Point mutations in a nanobody designed against a Niallia ASCH domain-containing protein

Target sequence: MMHYEMKLYDEYFELVRKKIKKYEIRLNDEKRKVIEKGDTINFSNYSFPNKYITVVVKEKQYFHSFEDILNYTPLNSIGFLGESIESALDKIYKIYNENEERKLGVILLKIEPILIKNTEYNKNTITI

Starting nanobody (VHH) sequence: QVQLVESGGGLVQAGGSLRLSCAASGSISNIVLMGWYRQAPGKQRELVATILGSGKIIYADSVKGRFTISRDNAKNTVYLQMNSLKPEDTAVYYCRHIIRTRGSDDDYWGQGTQVTVSS

Folding the sequences together gives this model.
Amino acid sequence: MMHYEMKLYDEYFELVRKKIKKYEIRLNDEKRKVIEKGDTINFSNYSFPNKYITVVVKEKQYFHSFEDILNYTPLNSIGFLGESIESALDKIYKIYNENEERKLGVILLKIEPILIKNTEYNKNTITI
Amino acid sequence: QVQLVESGGGLVQAGGSLRLSCAASGSISNIVLMGWYRQAPGKQRELVATILGSGKIIYADSVKGRFTISRDNAKNTVYLQMNSLKPEDTAVYYCRHIIRTRGSDDDYWGQGTQVTVSS
């Protein structure tokens, strides 16, 4: 069992915490291709660096493109709530390069939260 | 290596305004997040405002409507316009950038700039 560190934007972080986002998508780069079923990922929140969610990887699947993933998996379960495939792809390609996608492929990880550390920054007395 | 340099802090009367700047030096490829955090004496560092590479902005509730975050991507610079300042805004303000290289995110913090709001 291996343990990995990754970051999520606050919007998607909250969807994982609410068990709405059940899948994570990434380029199959050197860091990601070693992730296997049974491994854990500690997600930190980009904007709130003291918020963490630890998930277990339940499944890993390889695809040639993000579009293949979006046709395979319900968009809400990835975190694209109420979006078209076209809108979701537009967001994805603002983050990822299509040349790298063609070179490396992409992965779909089924994730399940096992530990949630949630700190509210809106109060001056919050500690964690 | 990337270095962040804050400027624009100082002493101001309550109700006044300040504008903070933070410029990143060095070779920058992909900025995932720019933001401002603050730490008052005896308190933990807290989020003030962040702006993502996508343009999405998050404000702390305590500053909404008074503070405006903005960026100049060509200069790798983030700004914080602080209006209607209150004594409770007194803190050291820290600039933060998250920069992605080769699929890895690196977190950079400035050394901080003091903002003091007198009543």
């Amino acid at each position: 069992m291996m343990h990995y560190e990754m970051k999520l934007y606050d919007e998607y972080f909250e969807l994982v915490r609410k068990k709405i986002k059940k899948y994570e998508i990434r380029l199959n780069d050197e860091k990601r291709k070693v992730i296997e079923k049974g491994d854990t990922i500690n997600f930190s929140n980009y904007s709130f660096p003291n918020k963490y969610i630890t998930v277990v990887v339940k499944e890993k699947q390889y695809f040639h493109s993000f579009e293949d993933i979006l046709n395979y998996t319900p968009l809400n379960s990835i975190g694209f709530l109420g979006e078209s495939i076209e809108s979701a792809l537009d967001k994805i390609y603002k983050i990822y390069n299509e040349n790298e996608e063609r070179k490396l492929g992409v992965i779909l990880l089924k994730i399940e939260p096992i530990l949630i550390k949630n700190t509210e920054y809106n109060k001056n007395t919050i500690t964690i | 290596q990337v270095q962040l340099v804050e400027s624009g802090g100082g002493l101001v009367q309550a109700g006044g305004s300040l504008r903070l700047s933070c410029a990143a030096s060095g070779s920058i490829s992909n900025i995932v997040l720019m933001g401002w955090y603050r730490q008052a004496p005896g308190k933990q560092r807290e989020l003030v405002a962040t702006i993502l590479g996508s343009g999405k902005i998050i404000y702390a509730d305590s500053v909404k409507g008074r503070f405006t975050i903005s960026r100049d991507n060509a200069k790798n610079t983030v700004y914080l316009q602080m209006n209607s300042l209150k004594p409770e805004d007194t803190a050291v303000y820290y600039c933060r950038h998250i920069i992605r290289t080769r699929g890895s995110d690196d977190d950079y913090w400035g050394q901080g700039t003091q903002v003091t709001v007198s009543s």

The site on the ASCH domain-containing protein included a loop bearing Y46, S47, F48 and P49, together with strand residue K7, loop residue Y9 and helical residues D10 and E11. In the starting model, target Y46 was surrounded by binder V32 and L33 from CDR1 and R96, I98, R100 and D105 from CDR3. The binder's CDR2 met target Y9, D10, E11 and S47, while its framework residues Y37 and L47 lay against the rest of the Y46 loop.

All structures and binding outcomes described here came from computation rather than measurement. Residues are numbered sequentially along each chain, not by an antibody convention. Each candidate was made from, and compared with, the best design so far, called the template.

Candidate 1. Computed for R to P at position 96: much weaker binding to the target. In the template, this CDR3 arginine hydrogen-bonded to the backbone of target Y46 and rested against target P49. With proline, no reliable binding arrangement emerged. Proline cannot donate that hydrogen bond and restricts the backbone, so it may have both removed an anchor and distorted the base of CDR3. The template was kept.

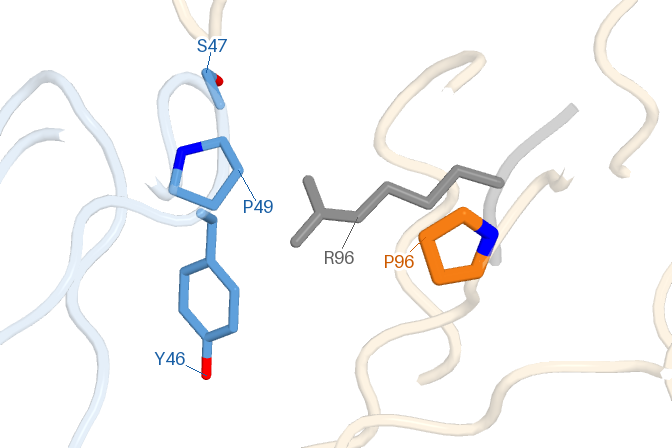
R to P at binder position 96, with the old side chain in gray, the new one in orange and target Y46, S47 and P49 in blue. In every panel, a dashed line is a polar contact in that particular model; the text follows the consensus of the predictions, so the two can differ.

Candidate 2. For L to Q at position 52, the predicted call was better. Both side chains lay against target Y9 from CDR2, but with glutamine the binder shifted on the target. Binder V32 gained a backbone hydrogen bond to target Y9, and binder K56 settled against target E11. A polar amide may suit this spot, between a tyrosine and an acidic residue, better than leucine does. This candidate became the template.

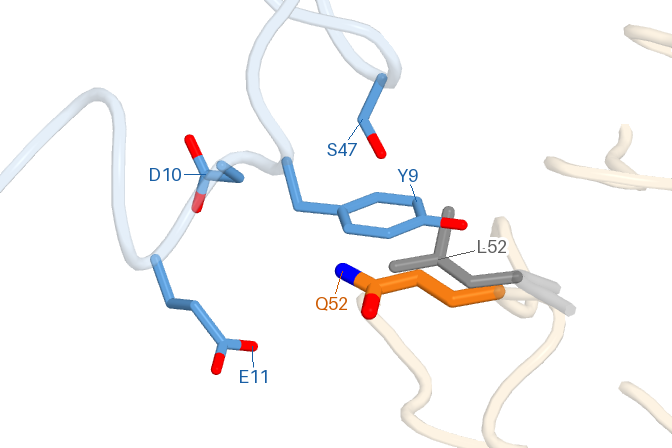
L to Q at binder position 52, with target Y9, D10, E11 and S47.

Candidate 3. Predicted binding to the target, given I to L at position 98, dropped sharply. Leucine still touched target Y46 from CDR3, but packing was lost between binder T50 and target S47, binder R96 and target P49, and binder D105 and target Y46. Since the two side chains are isomers, the likely cause was shape, with isoleucine's branch near the backbone helping to seat its neighbors. I98 was retained.

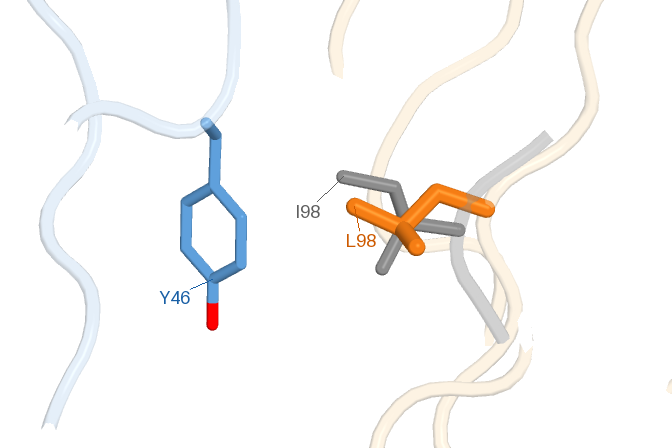
I to L at binder position 98, with target Y46.

Candidate 4. The computed result for L to D at position 33 was weaker binding. The CDR1 leucine had rested on target Y46, whereas aspartate only grazed target Y9 and Y46. Binder V32 lost its packing against both tyrosines, and binder L47 drew away from target S47. A new backbone hydrogen bond between binder D105 and target K7 did not compensate. A short, charged side chain was probably a poor match for this aromatic surface, and L33 stayed.

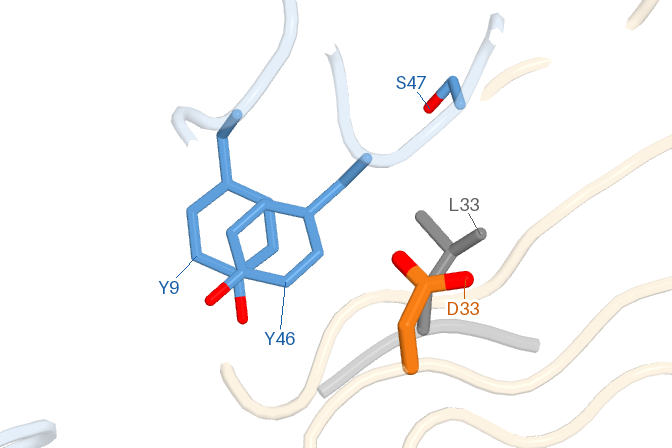
L to D at binder position 33, with target Y9, Y46 and S47.

Candidate 5. I to W at position 98 was predicted to be far worse. Isoleucine had fitted against target Y46, but the tryptophan variant could not be placed on the target with confidence. The bulky indole may not have fitted there, which, alongside the leucine result, suggested a strict requirement for shape. The mutation was discarded.

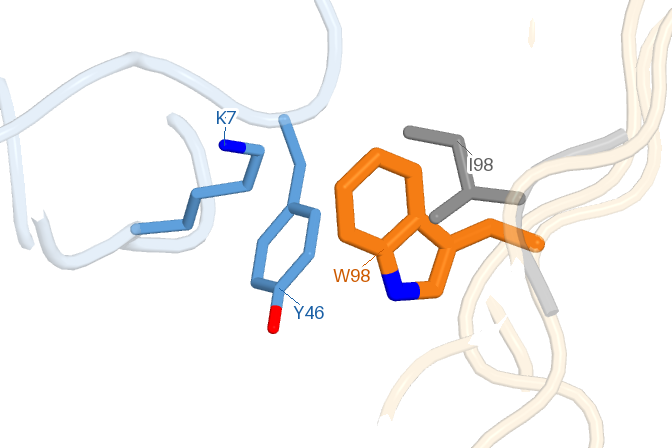
I to W at binder position 98, with target K7 and Y46.

Candidate 6. With R to N at position 102, modelled binding stayed about level. Neither residue made a persistent contact with the target from this part of CDR3, which probably explained why removing the positive charge mattered so little. The template was unchanged.

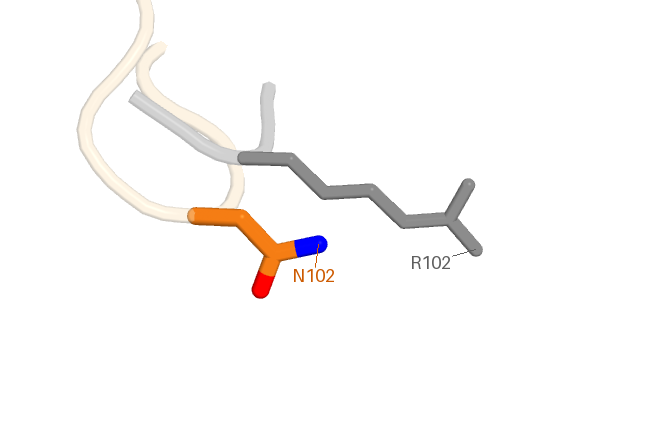
R to N at binder position 102, with no target residue close enough to be drawn.

Candidate 7. Computed for I to R at position 58: weaker binding to the target. The CDR2 isoleucine had leaned on target D10, and arginine formed a salt bridge with it instead. However, binder L33 lost its contact with target Y46, and binder T50 lost both its hydrogen bond and its packing with target S47. The new charge pair apparently did not repay the disturbance at the target loop, so I58 was kept.

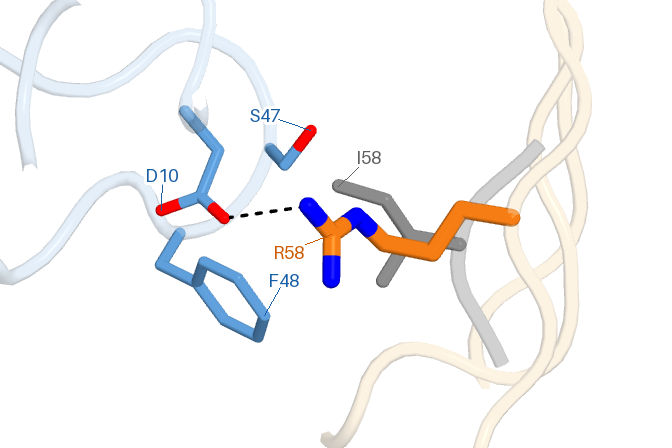
I to R at binder position 58, with target D10, S47 and F48.

Candidate 8. For I to T at position 58, the predicted call was worse. The smaller, more polar threonine held no lasting contact with target D10 or any other target residue, and binder L33 and T50 suffered the same losses as with arginine. The shared pattern suggested that isoleucine's hydrophobic bulk helped hold these residues against the target loop. The mutation was not carried forward.

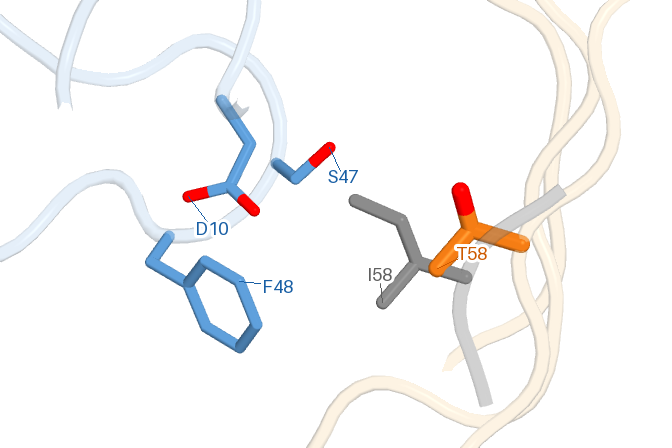
I to T at binder position 58, with target D10, S47 and F48.

Candidate 9. Expected binding, given R to Y at position 96, dropped. The new tyrosine merely brushed target Y46 and P49 and lacked arginine's hydrogen bond to the target backbone. Target S47 gained packing from binder L33 but lost it from binder T50. Together with the proline result, this pointed to a need for arginine's long, flexible reach and hydrogen-bonding tip. R96 remained.

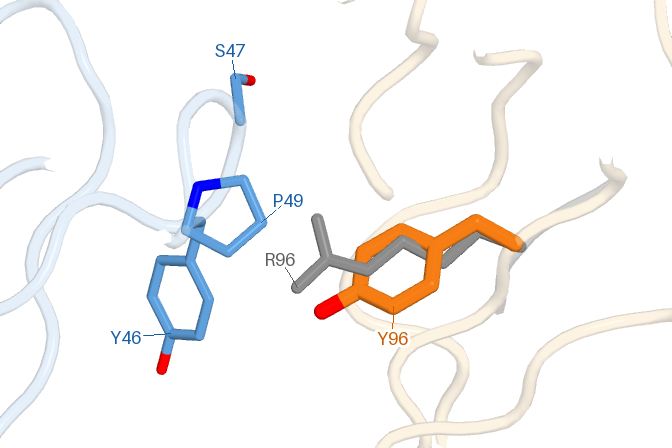
R to Y at binder position 96, with target Y46, S47 and P49.

Candidate 10. The computed result for I to V at position 99 was essentially unaltered binding. Although adjacent to the sensitive binder I98, neither isoleucine nor valine engaged the target consistently. The side chain presumably pointed away from the interface, and the template was left as it was.

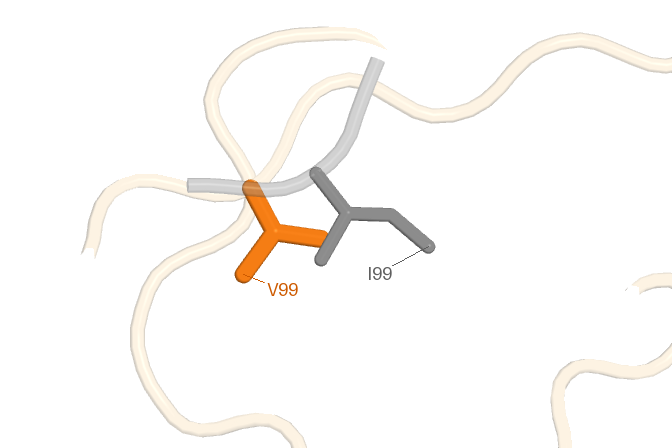
I to V at binder position 99, with no target residue near enough to appear.

Candidate 11. D to P at position 105 was predicted to be worse. The CDR3 aspartate had both touched target Y46 and hydrogen-bonded to it, while proline preserved only the packing. Binder L33 also came against target S47 as binder T50 lost its packing there. The missing hydrogen bond was a plausible cause, though proline may also have reshaped the loop. D105 was retained.

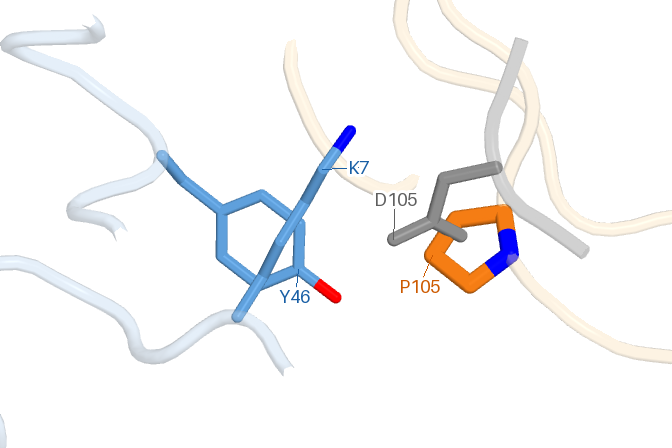
D to P at binder position 105, with target K7 and Y46.

Candidate 12. With G to I at position 53, predicted binding rose substantially. The CDR2 glycine had scarcely reached target Y9, whereas isoleucine packed against it. Binder S54 gained contact with target K94, and binder I98 with target K7. Covering more of the tyrosine with a hydrophobic side chain, along with these gains, apparently outweighed the loss of binder V32's packing on target Y9 and the approach of binder R100 to the similarly charged target R26. This candidate, carrying Q52 and I53, became the template.

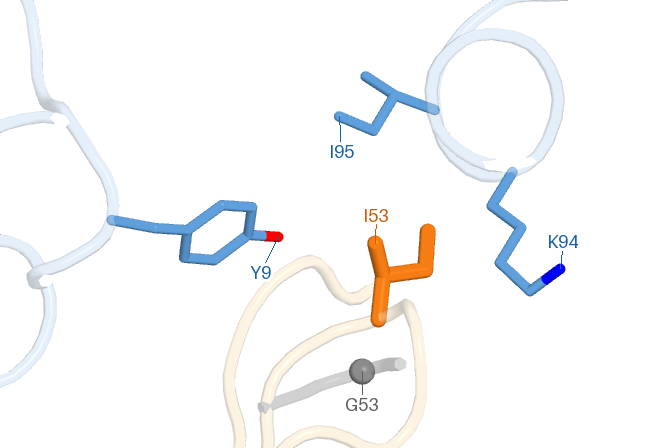
G to I at binder position 53, with target Y9, K94 and I95.

Candidate 13. Computed for Q to L at position 52, a return to the starting residue: much weaker binding. In the current template, glutamine both lay against target Y9 and hydrogen-bonded to target E11. Leucine kept only the former contact. Target Y9 also lost its backbone hydrogen bond with binder V32 and its packing with binder I53, and binder S54 left target K94, although binder Y37 gained contact with target P49. Glutamine thus seemed to set the orientation that let I53 engage, and it was kept.

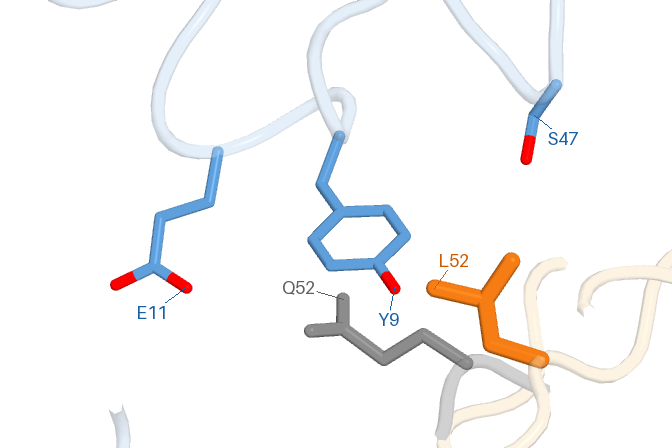
Q to L at binder position 52, with target Y9, E11 and S47.

Candidate 14. For T to H at position 50, the predicted call was far worse. Like the CDR2 threonine, histidine touched and hydrogen-bonded to target S47, so the local contacts did not explain the result. Elsewhere, binder V32 lost its backbone hydrogen bond to target Y9 and its packing on target Y46, and binder L47 parted from target S47, while binder D105 gained a backbone hydrogen bond to target K7. The larger ring may have pushed the surfaces out of register. T50 stayed.

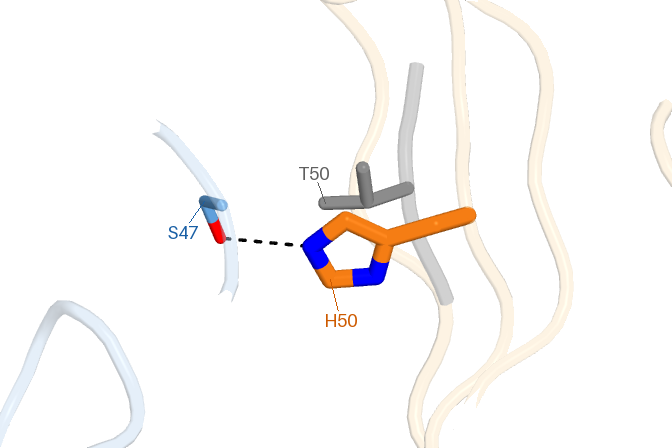
T to H at binder position 50, with target S47.

Candidate 15. Modelled binding, given T to I at position 50, fell steeply. Isoleucine still sat against target S47 but could not hydrogen-bond to it. Binder Q52 lost its hydrogen bond to target E11, and binder K56 and I58 no longer packed against target E11 and D10, respectively. With the histidine result, this implied that the position needed both small size and a polar group. The template was kept.

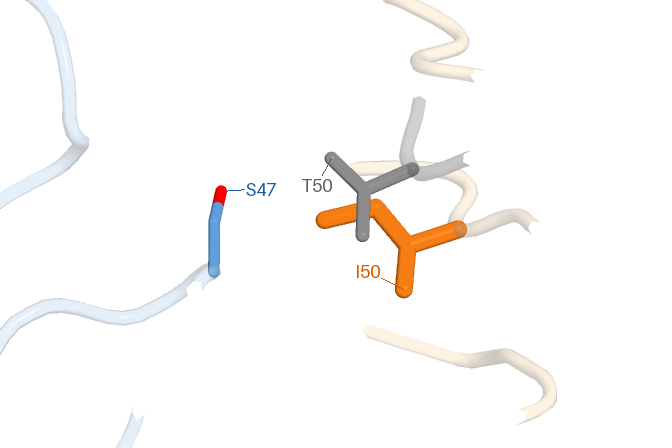
T to I at binder position 50, with target S47.

The best design was candidate 12, which combined L to Q at position 52 with G to I at position 53. It was predicted to bind far better than the starting nanobody, and its interface was modelled with confidence.

Final sequence: QVQLVESGGGLVQAGGSLRLSCAASGSISNIVLMGWYRQAPGKQRELVATIQISGKIIYADSVKGRFTISRDNAKNTVYLQMNSLKPEDTAVYYCRHIIRTRGSDDDYWGQGTQVTVSS

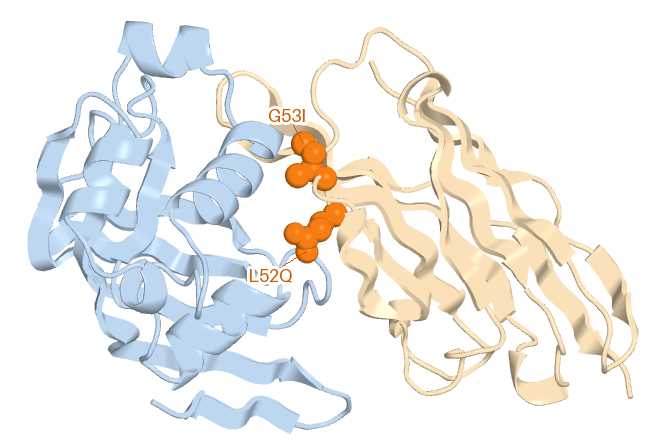
The whole final complex, with the target in pale blue, the binder in pale orange and the side chains that differ from the start as orange spheres.

Overall, the predictions favored a binder that held both target tyrosines, Y9 and Y46, while staying seated on target S47. Near target Y9, they favored hydrophobic bulk at binder position 53 and a glutamine at 52 able to hydrogen-bond to target E11. Around target Y46, they favored hydrophobic L33 and branched I98 on the binder, with hydrogen bonds from R96 and D105. The fit at target S47 appeared to depend on the binder's small, polar T50, supported by hydrophobic I58.

The predictions disfavored proline at binder positions 96 and 105, tyrosine at 96, negative charge at 33, polar or charged replacements at 58, leucine at 52, and larger or differently shaped side chains at 50 and 98. The mutations at the noncontacting positions 99 and 102 made little difference, and even a new salt bridge was unfavorable when it came with a poorer fit against the target loop.